The target is a phage protein of the NinX family, from Endozoicomonas atrinae.

Target sequence: MTPTDINQKIASIVGLNIKTTDTGITFIKTPNKPDRHYNPAQDWADGGPLIDRYSICLIPTVTDEWIAIIGNEHGLSAAFGSHYSPLTAACLAIIQHHELIGHIGMTPAH

Starting nanobody, numbered sequentially along the chain: QVQLQESGGGLVQPGGSLRLSCAASGTDTLSFLVGWYRQAPGKERELVASIFDDGNTNYAESVEGRFTISRDNVKNTLYLQMNSLKPEDTAMYYCRDFIRGSWGQGTQVTVSS

The two are predicted to dock like this:
């Protein structure tokens, strides 16, 4: 999964209105405001609020990889991401978290 | 250096069962986060299941309800119970210790008539 793919998936998960250029740069589009860069996989200004929102635990490992962990509502570890970048690991954990929620919570009520 | 050794692979018919084991060698124990990956020919290695030391587990959608990951902290061993095996489960299976970054050598699982 490329940084562009990760940024697009995260934007979709958090409900942002975005456009991505041919060179892979993602922008947030807000009515009556200038477009703003969105790069949570590589930019702490965008990824840091997600770490706070999802209460992500970041663990450096001896192999220079980072493990990012998201707990469930009971404080237990539920989802994780693994990457050399802590921001990318955090984004991967969020993506896994929403894949798990989507699987469990997608039973039609009708 | 911690080495991981998988065992329990083999040839089974569709609908069959296998139990994979992964043991850590040396003086170290398995870390608090361990799991199983698999790699089919021509495909990327994919995460199948993971388990935390508190017992919390995650499964790939394709194996949910059929596979059960477990760990035995006395024997320092990770397990994967595979039931209702399908031809698409055919792959090389690897255990991984995520905190130590260790991989096993792999054990082949083949599901064929």
């Amino acid at each position: 999964m490329t940084p562009t793919d990760i940024n697009q998936k995260i934007a979709s998960i958090v409900g942002l209105n975005i456009k991505t250029t041919d060179t892979g740069i993602t922008f947030i589009k807000t009515p009556n405001k200038p477009d703003r860069h969105y790069n949570p996989a590589q930019d702490w200004a965008d990824g840091g609020p997600l770490i706070d929102r999802y209460s992500i635990c970041l663990i450096p490992t001896v192999t220079d990889e980072w493990i990012a962990i998201i707990g469930n509502e009971h404080g237990l570890s539920a989802a994780f991401g693994s990457h050399y970048s802590p921001l990318t690991a955090a984004c991967l954990a969020i993506i896994q978290h929403h894949e798990l929620i989507g699987h469990i919570g997608m039973t039609p009520a009708h | 250096q911690v080495q991981l050794q998988e065992s329990g692979g083999g040839l089974v018919q569709p609908g069959g069962s296998l139990r994979l084991s992964c043991a850590a060698s040396g003086t170290d124990t398995l870390s608090f986060l361990v799991g199983w990956y698999r790699q089919a020919p021509g495909k990327e290695r994919e995460l199948v299941a993971s388990i935390f030391d508190d017992g919390n587990t995650n499964y790939a959608e394709s194996v949910e309800g059929r596979f059960t990951i477990s760990r035995d902290n006395v024997k320092n061993t990770l397990y994967l119970q595979m039931n209702s095996l399908k031809p698409e489960d055919t792959a090389m299976y690897y255990c991984r210790d995520f905190i130590r970054g260790s991989w096993g050598q792999g054990t082949q699982v083949t599901v064929s008539s």

All structures and outcomes here were computed by a prediction model, not measured in an assay.

The first design replaced F with G at position 52, in the binder's CDR2, and was predicted to destabilize the complex. Glycine removes an aromatic ring and loosens the backbone, but neither this design nor the starting one could be placed reliably on the target, so no particular contact can be blamed.

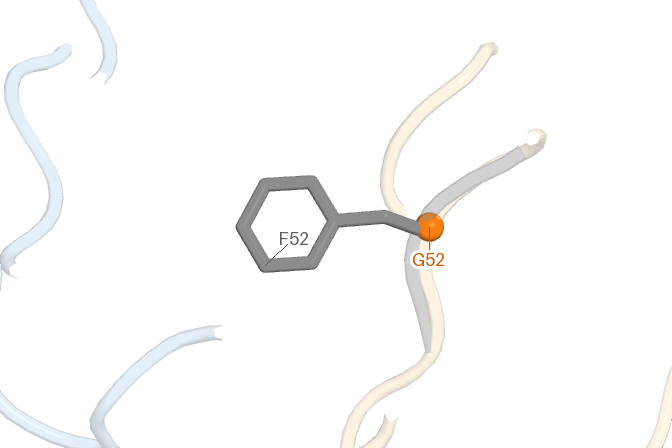
F to G at binder position 52, with the old binder laid onto the new pose and no target residue near enough to draw; close-ups show old side chains in gray, new ones in orange and target residues in blue. Only one of the repeated predictions is pictured each time, with dashes for its possible hydrogen bonds; some don't hold up in repeat predictions, and the text doesn't count them.

With N to R at position 56, also in CDR2, the nanobody was predicted to bind more loosely than the starting design. A small neutral side chain became a long, positive one, but the pose was again too uncertain to explain the result.

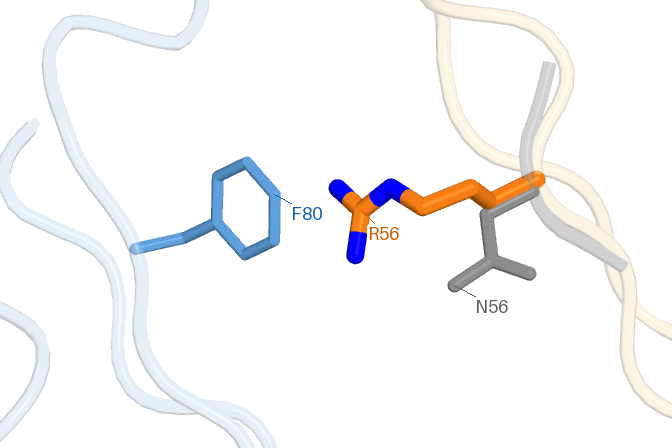
N to R at binder position 56 near target F80, with the old binder laid onto the new pose.

The next design combined R to K at position 96 with R to Y at position 100, both in CDR3. Predicted recognition of the target improved, making this the best design so far. A credible pose now appeared, in which binder K96 formed a salt bridge with target E65 and binder Y100 grazed target V62 and T63. Lysine's positive charge suits that acidic partner, though arginine is positive too, and the gain cannot be assigned to either replacement alone. Both were carried forward.

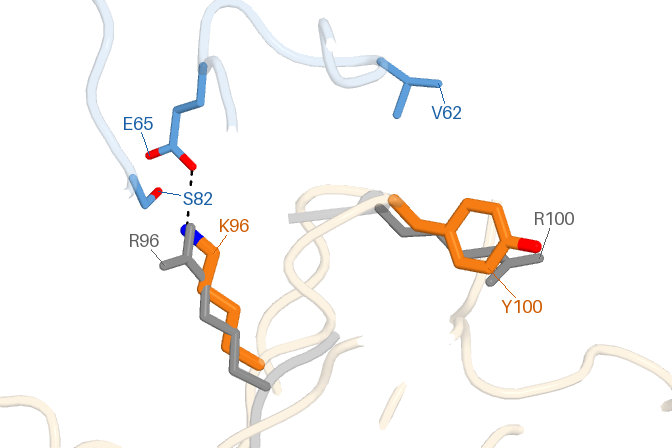
R to K at binder position 96 and R to Y at 100, with target V62, E65 and S82.

In CDR1, F to Y at position 32 together with L to F at position 33 sent predicted binding far below the best design so far. Binder F32 had rested against target I59 and I69, and binder L33 against target F80. With both replaced, the model no longer settled on a pose. This greasy patch may have tolerated the added hydroxyl or the added bulk poorly.

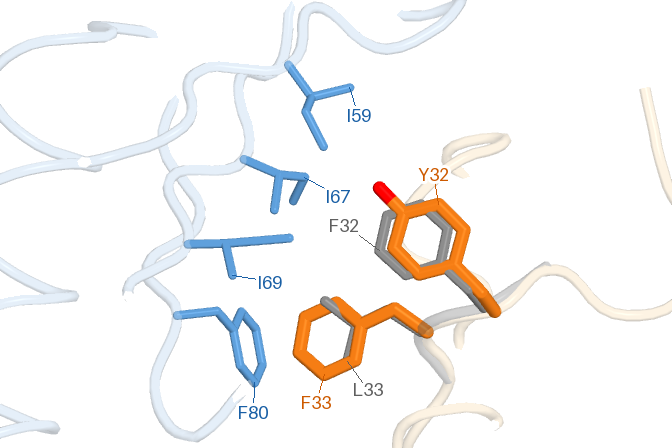
F to Y at binder position 32 and L to F at 33, laid onto the earlier design's pose, with target I59, I67, I69 and F80.

Swapping in N to S at position 56 and N to L at position 58, both in CDR2, left predicted binding about level with the best design so far. The pose shifted. Serine kept the hydrogen bond to the backbone of target S77, packed against that residue and added a bond to the backbone of G105. Leucine traded a hydrogen bond to the backbone of target A78 for packing against A78, A79, F80 and Q96. Elsewhere, binder D54 gained a bond to the target S77 backbone, while binder F98 left target S82. Gains and losses may have cancelled, and neither replacement was kept.

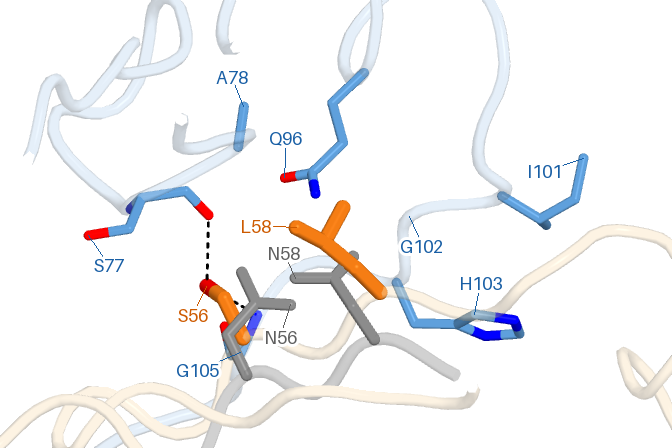
N to L at binder position 58 and N to S at 56, with nearby target residues including S77, A78, Q96 and G105.

D to N at position 54 in CDR2, paired with K back to R at position 96, made the modelled complex less stable than that of the best design so far. Locally, little changed: position 54 still only brushed target L76, and arginine still formed the salt bridge with target E65. Binder N58 gained contact with target Q96, but binder F32 lost target I59, and the framework residue L47 lost target F80. That lost packing may account for the drop, though either replacement could have caused it.

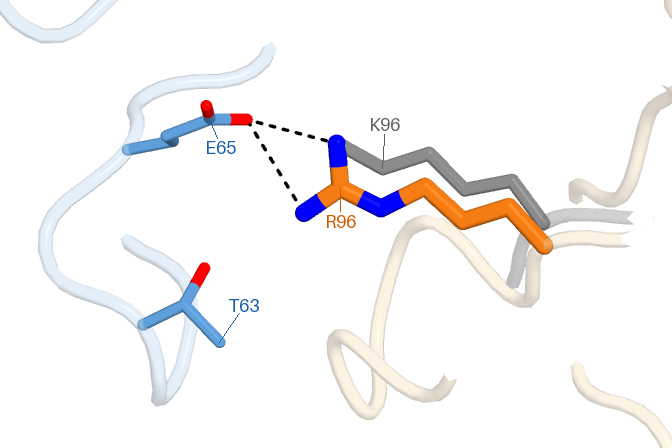
K to R at binder position 96, with target T63 and E65.

With I to F at position 99 in CDR3, the nanobody was predicted to bind more tightly, and it became the best design so far. Isoleucine had only skimmed target T61, V62 and I67. Phenylalanine packed against target I59, T61 and V62, and its backbone hydrogen-bonded to that of V62. Binder F32 and L33 both picked up target I67, although F32 lost I69. The larger, flat side chain probably filled space that isoleucine had left open, and it was carried forward.

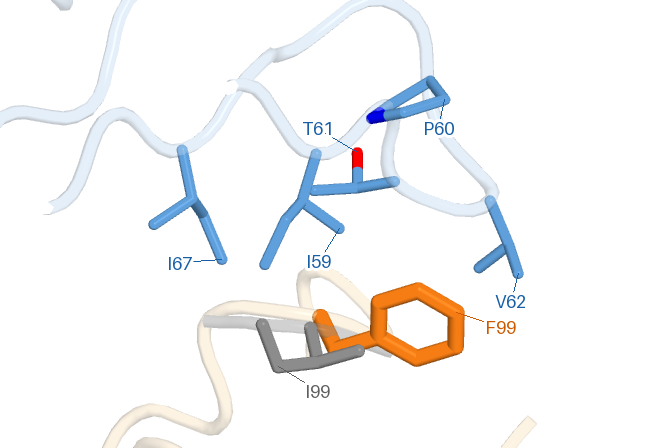
I to F at binder position 99, with target I59, P60, T61, V62 and I67.

In a design carrying only F to Y at position 32, predicted recognition was poorer than in the best design so far. Tyrosine lay against target I59 and I67 just as phenylalanine had, and binder E61 gained contact with target H103. The contacts alone do not explain the decline, but a hydroxyl among isoleucines may give up water without finding a hydrogen-bonding partner.

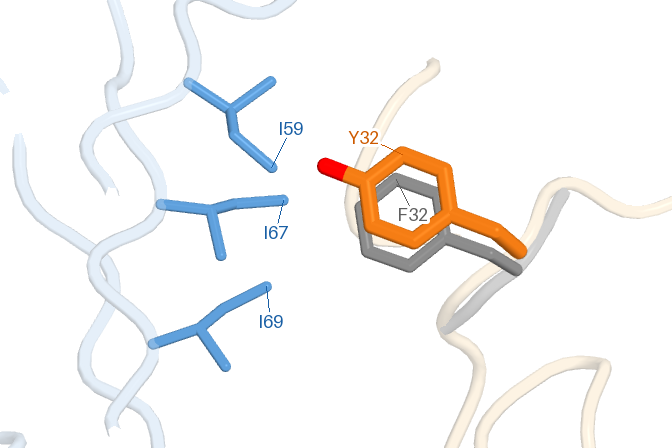
F to Y at binder position 32, with target I59, I67 and I69.

N to I at position 58 raised predicted binding and was kept, giving a new best design so far. Asparagine's hydrogen bond to the backbone of target A78 gave way to packing against target F80, Q96 and L100, and binder D54 settled against target L76. Covering this largely nonpolar surface seems to have been worth more than the hydrogen bond. Leucine had brought no net gain here, but it differs in shape and had come with a second replacement.

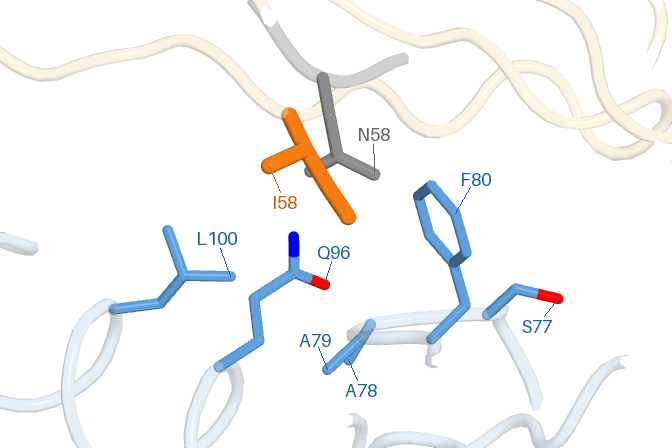
N to I at binder position 58, with nearby target residues including A78, F80, Q96 and L100.

Swapping in L to V at position 33 and F to Y at position 99 gave a weaker predicted binder than the best design so far. The shorter valine still touched target F80 but no longer reached I67, while tyrosine preserved phenylalanine's contacts with target T61 and V62. Binder F52 gained target A79, but binder F32, L47 and I58 lost target I67, F80 and Q96, respectively. Thinner packing around valine is a plausible cause, although a cost from the tyrosine cannot be excluded.

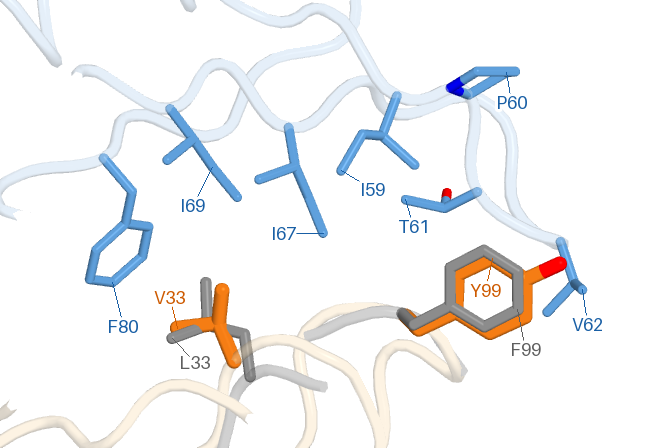
F to Y at binder position 99 and L to V at 33, with nearby target residues including T61, V62, I67 and F80.

F to Y at position 32, now on the design containing I58, was predicted to destabilize the complex greatly. In this background phenylalanine touched three target isoleucines, I59, I67 and I69, whereas tyrosine held only the first two. Binder N56 gained packing against target S77, evidently too little to compensate. As before, the result suggests that this hydrophobic cluster has no good place for a hydroxyl.

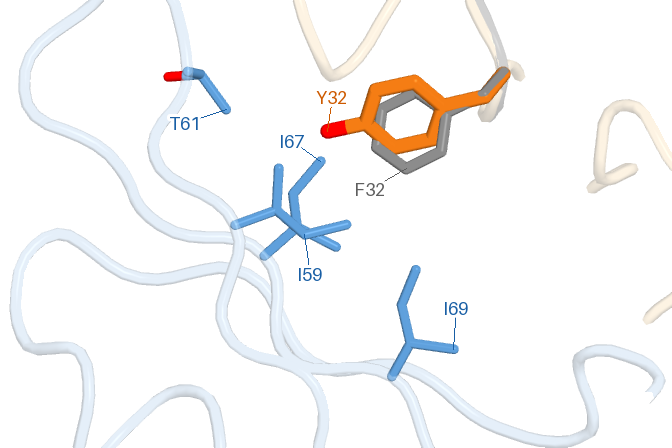
F to Y at binder position 32, with target I59, T61, I67 and I69.

With F to M at position 52, the nanobody was predicted to bind more loosely than the best design so far. The ring had spanned target I69, S77 and F80; methionine kept I69 and reached A78 but lost the other two. Binder D54 also lost its packing on target L76 and its bond to the S77 backbone, while binder N56 moved its hydrogen bond from the backbone of target S77 to that of L76. The ring may help position the neighboring polar residues as well as supply contacts of its own.

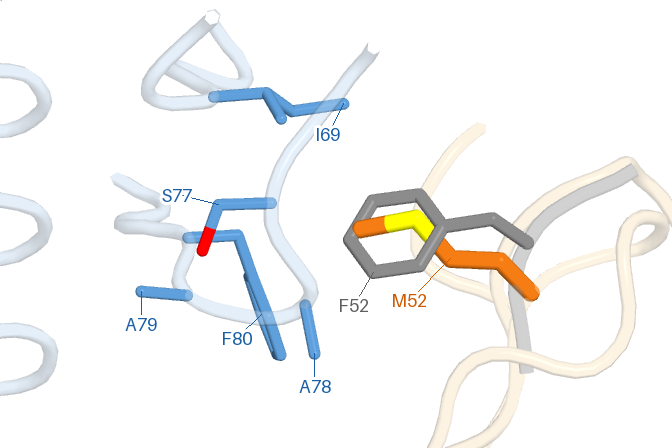
F to M at binder position 52, with target I69, S77, A78, A79 and F80.

When F went back to I at position 99, predicted recognition fell below that of the best design so far. The backbone hydrogen bond to target V62 survived, but packing against T61 and V62 disappeared, and binder F32 lost target I67. This suggests that phenylalanine's advantage lay in the surface its ring covered, since the backbone bond could form without it.

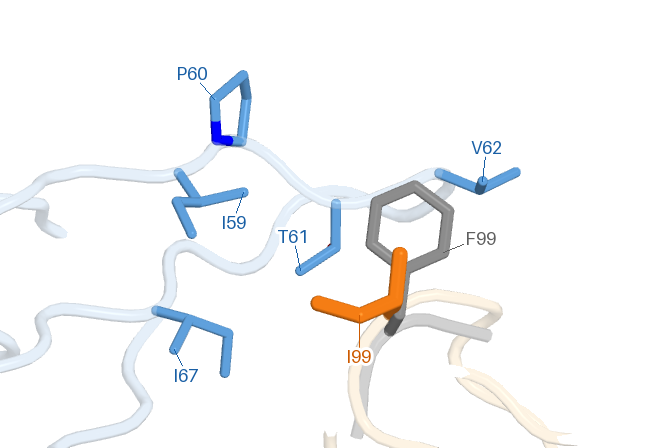
F to I at binder position 99, with target I59, P60, T61, V62 and I67.

Combining Y to W at position 59 in CDR2 with F to I at position 99 brought predicted binding far below the best design so far. Binder Y59 had lightly touched target L100, while tryptophan made no consistent contact. Isoleucine again kept only the backbone bond to target V62. The pose shifted: binder Y100 gained packing on target V62, but binder F32 and L33 both lost target I67, and binder D54 lost target L76. The drop exceeded that for isoleucine alone, so the bulky tryptophan probably added to it.

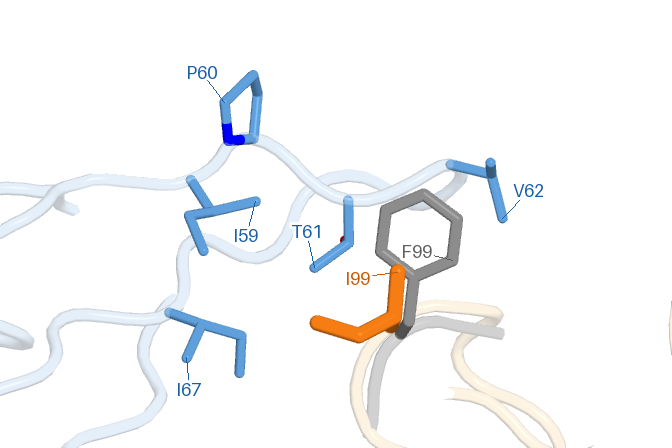
F to I at binder position 99 in the design also carrying W59, with target I59, P60, T61, V62 and I67.

Swapping in F to L at position 52 left a weaker predicted binder than the best design so far. In a shifted pose, leucine lay against target L76, S77 and A78, away from I69 and F80. Binder S50 gained a hydrogen bond to the target backbone at A78, and binder N56 at L76 and G105. However, binder D54 lost its packing on target L76 and both its bonds to S77. As with methionine, hydrophobicity alone seemed unable to stand in for the ring.

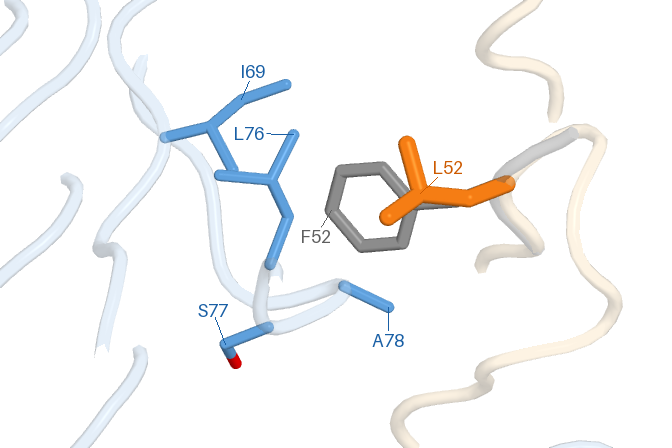
F to L at binder position 52, with the old binder laid onto the new pose and target I69, L76, S77 and A78.

F to T at position 52 together with D to S at position 54 made the modelled complex far less stable than that of the best design so far. Threonine merely grazed target L76, giving up the ring's contacts with I69, S77 and F80. Serine had no lasting partner, where aspartate had packed on target L76 and bonded to both the backbone and side chain of S77. Binder N56 again switched from the target S77 backbone to L76. Shortening both side chains probably stripped CDR2 of much of its grip, though their shares cannot be separated.

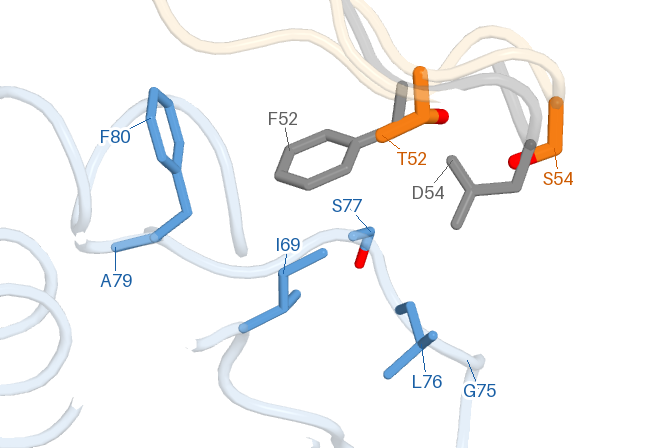
F to T at binder position 52 and D to S at 54, with nearby target residues including I69, L76, S77 and F80.

With L to F at position 33 alone, the nanobody was predicted to bind much more loosely than the best design so far. Phenylalanine touched the same target residues as leucine, I67 and F80, but its neighbors suffered: binder F32 lost target I67, and binder S50 and F52 lost target F80. Binder I58 gained target A78, and binder E61 formed a hydrogen bond to target H103. The ring was probably too large for this spot and crowded out the surrounding packing.

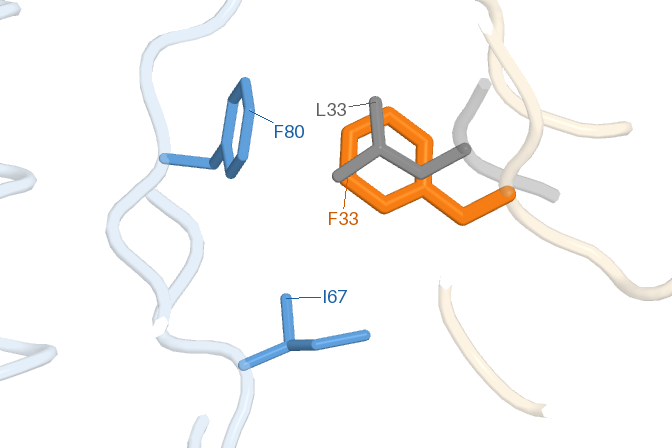
L to F at binder position 33, with target I67 and F80.

In the design with F to I at position 52 and F to W at position 98 in CDR3, predicted recognition was poorer than in the best design so far. Isoleucine touched target I69 and A78 but not S77 or F80, while tryptophan kept target F80 and added I67. Binder N56 and I58 gained target A78, and N56 bonded to the target L76 backbone. Binder L47 lost target F80, and binder D54 lost target L76 and its bond to the S77 backbone. The pattern resembles that of methionine at 52, but tryptophan's own effect remains unknown.

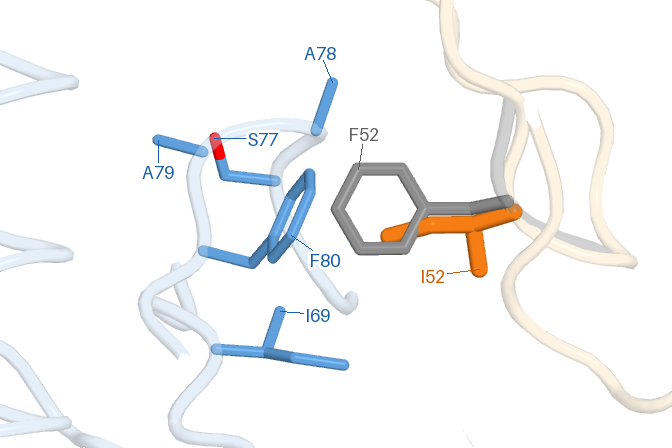
F to I at binder position 52, with target I69, S77, A78, A79 and F80.

The best design overall carried four replacements: N to I at position 58, R to K at 96, I to F at 99 and R to Y at 100. It was predicted to bind far better than the starting nanobody, with moderate confidence in the modelled interface.

Final sequence: QVQLQESGGGLVQPGGSLRLSCAASGTDTLSFLVGWYRQAPGKERELVASIFDDGNTIYAESVEGRFTISRDNVKNTLYLQMNSLKPEDTAMYYCKDFFYGSWGQGTQVTVSS

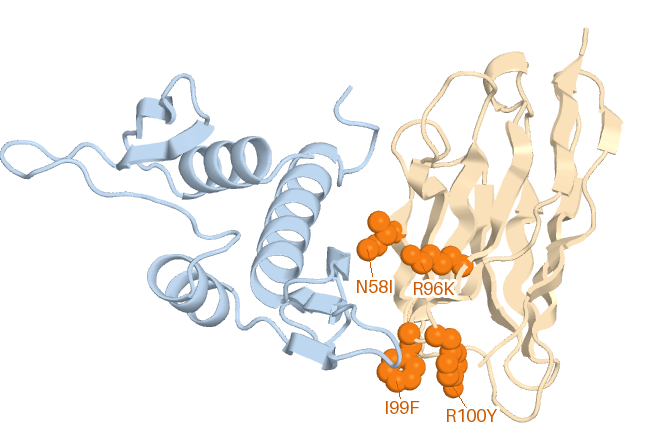
The whole final complex, with the target in pale blue, the binder in pale orange and the side chains that differ from the start as orange spheres.

For this target, the predictions favor a closely fitted hydrophobic surface over the strand residues I59, I67, I69 and F80. Target F80 is the hub, touched by binder L33, L47, S50, F52, I58 and F98. On the binder, they favor phenylalanine at 32 against the three isoleucines, a medium-sized leucine at 33, and phenylalanine at 52 to span target I69, S77 and F80. Isoleucine at 58 extends the packing to the target's helical Q96 and L100, and phenylalanine at 99 covers target T61 and V62 beside a backbone hydrogen bond.

At the edge, the favored design uses binder D54 and N56 to hydrogen-bond with target S77. Binder K96 and Y100 arrived with the first credible pose, but neither ranks among the main final contacts, and their separate worth is unresolved.

The predictions argue against a hydroxyl on the ring at binder position 32, a ring at 33, nonaromatic replacements at 52, isoleucine at 99 and probably tryptophan at 59. New contacts at the margins did not make up for disturbed packing around target I67 and F80.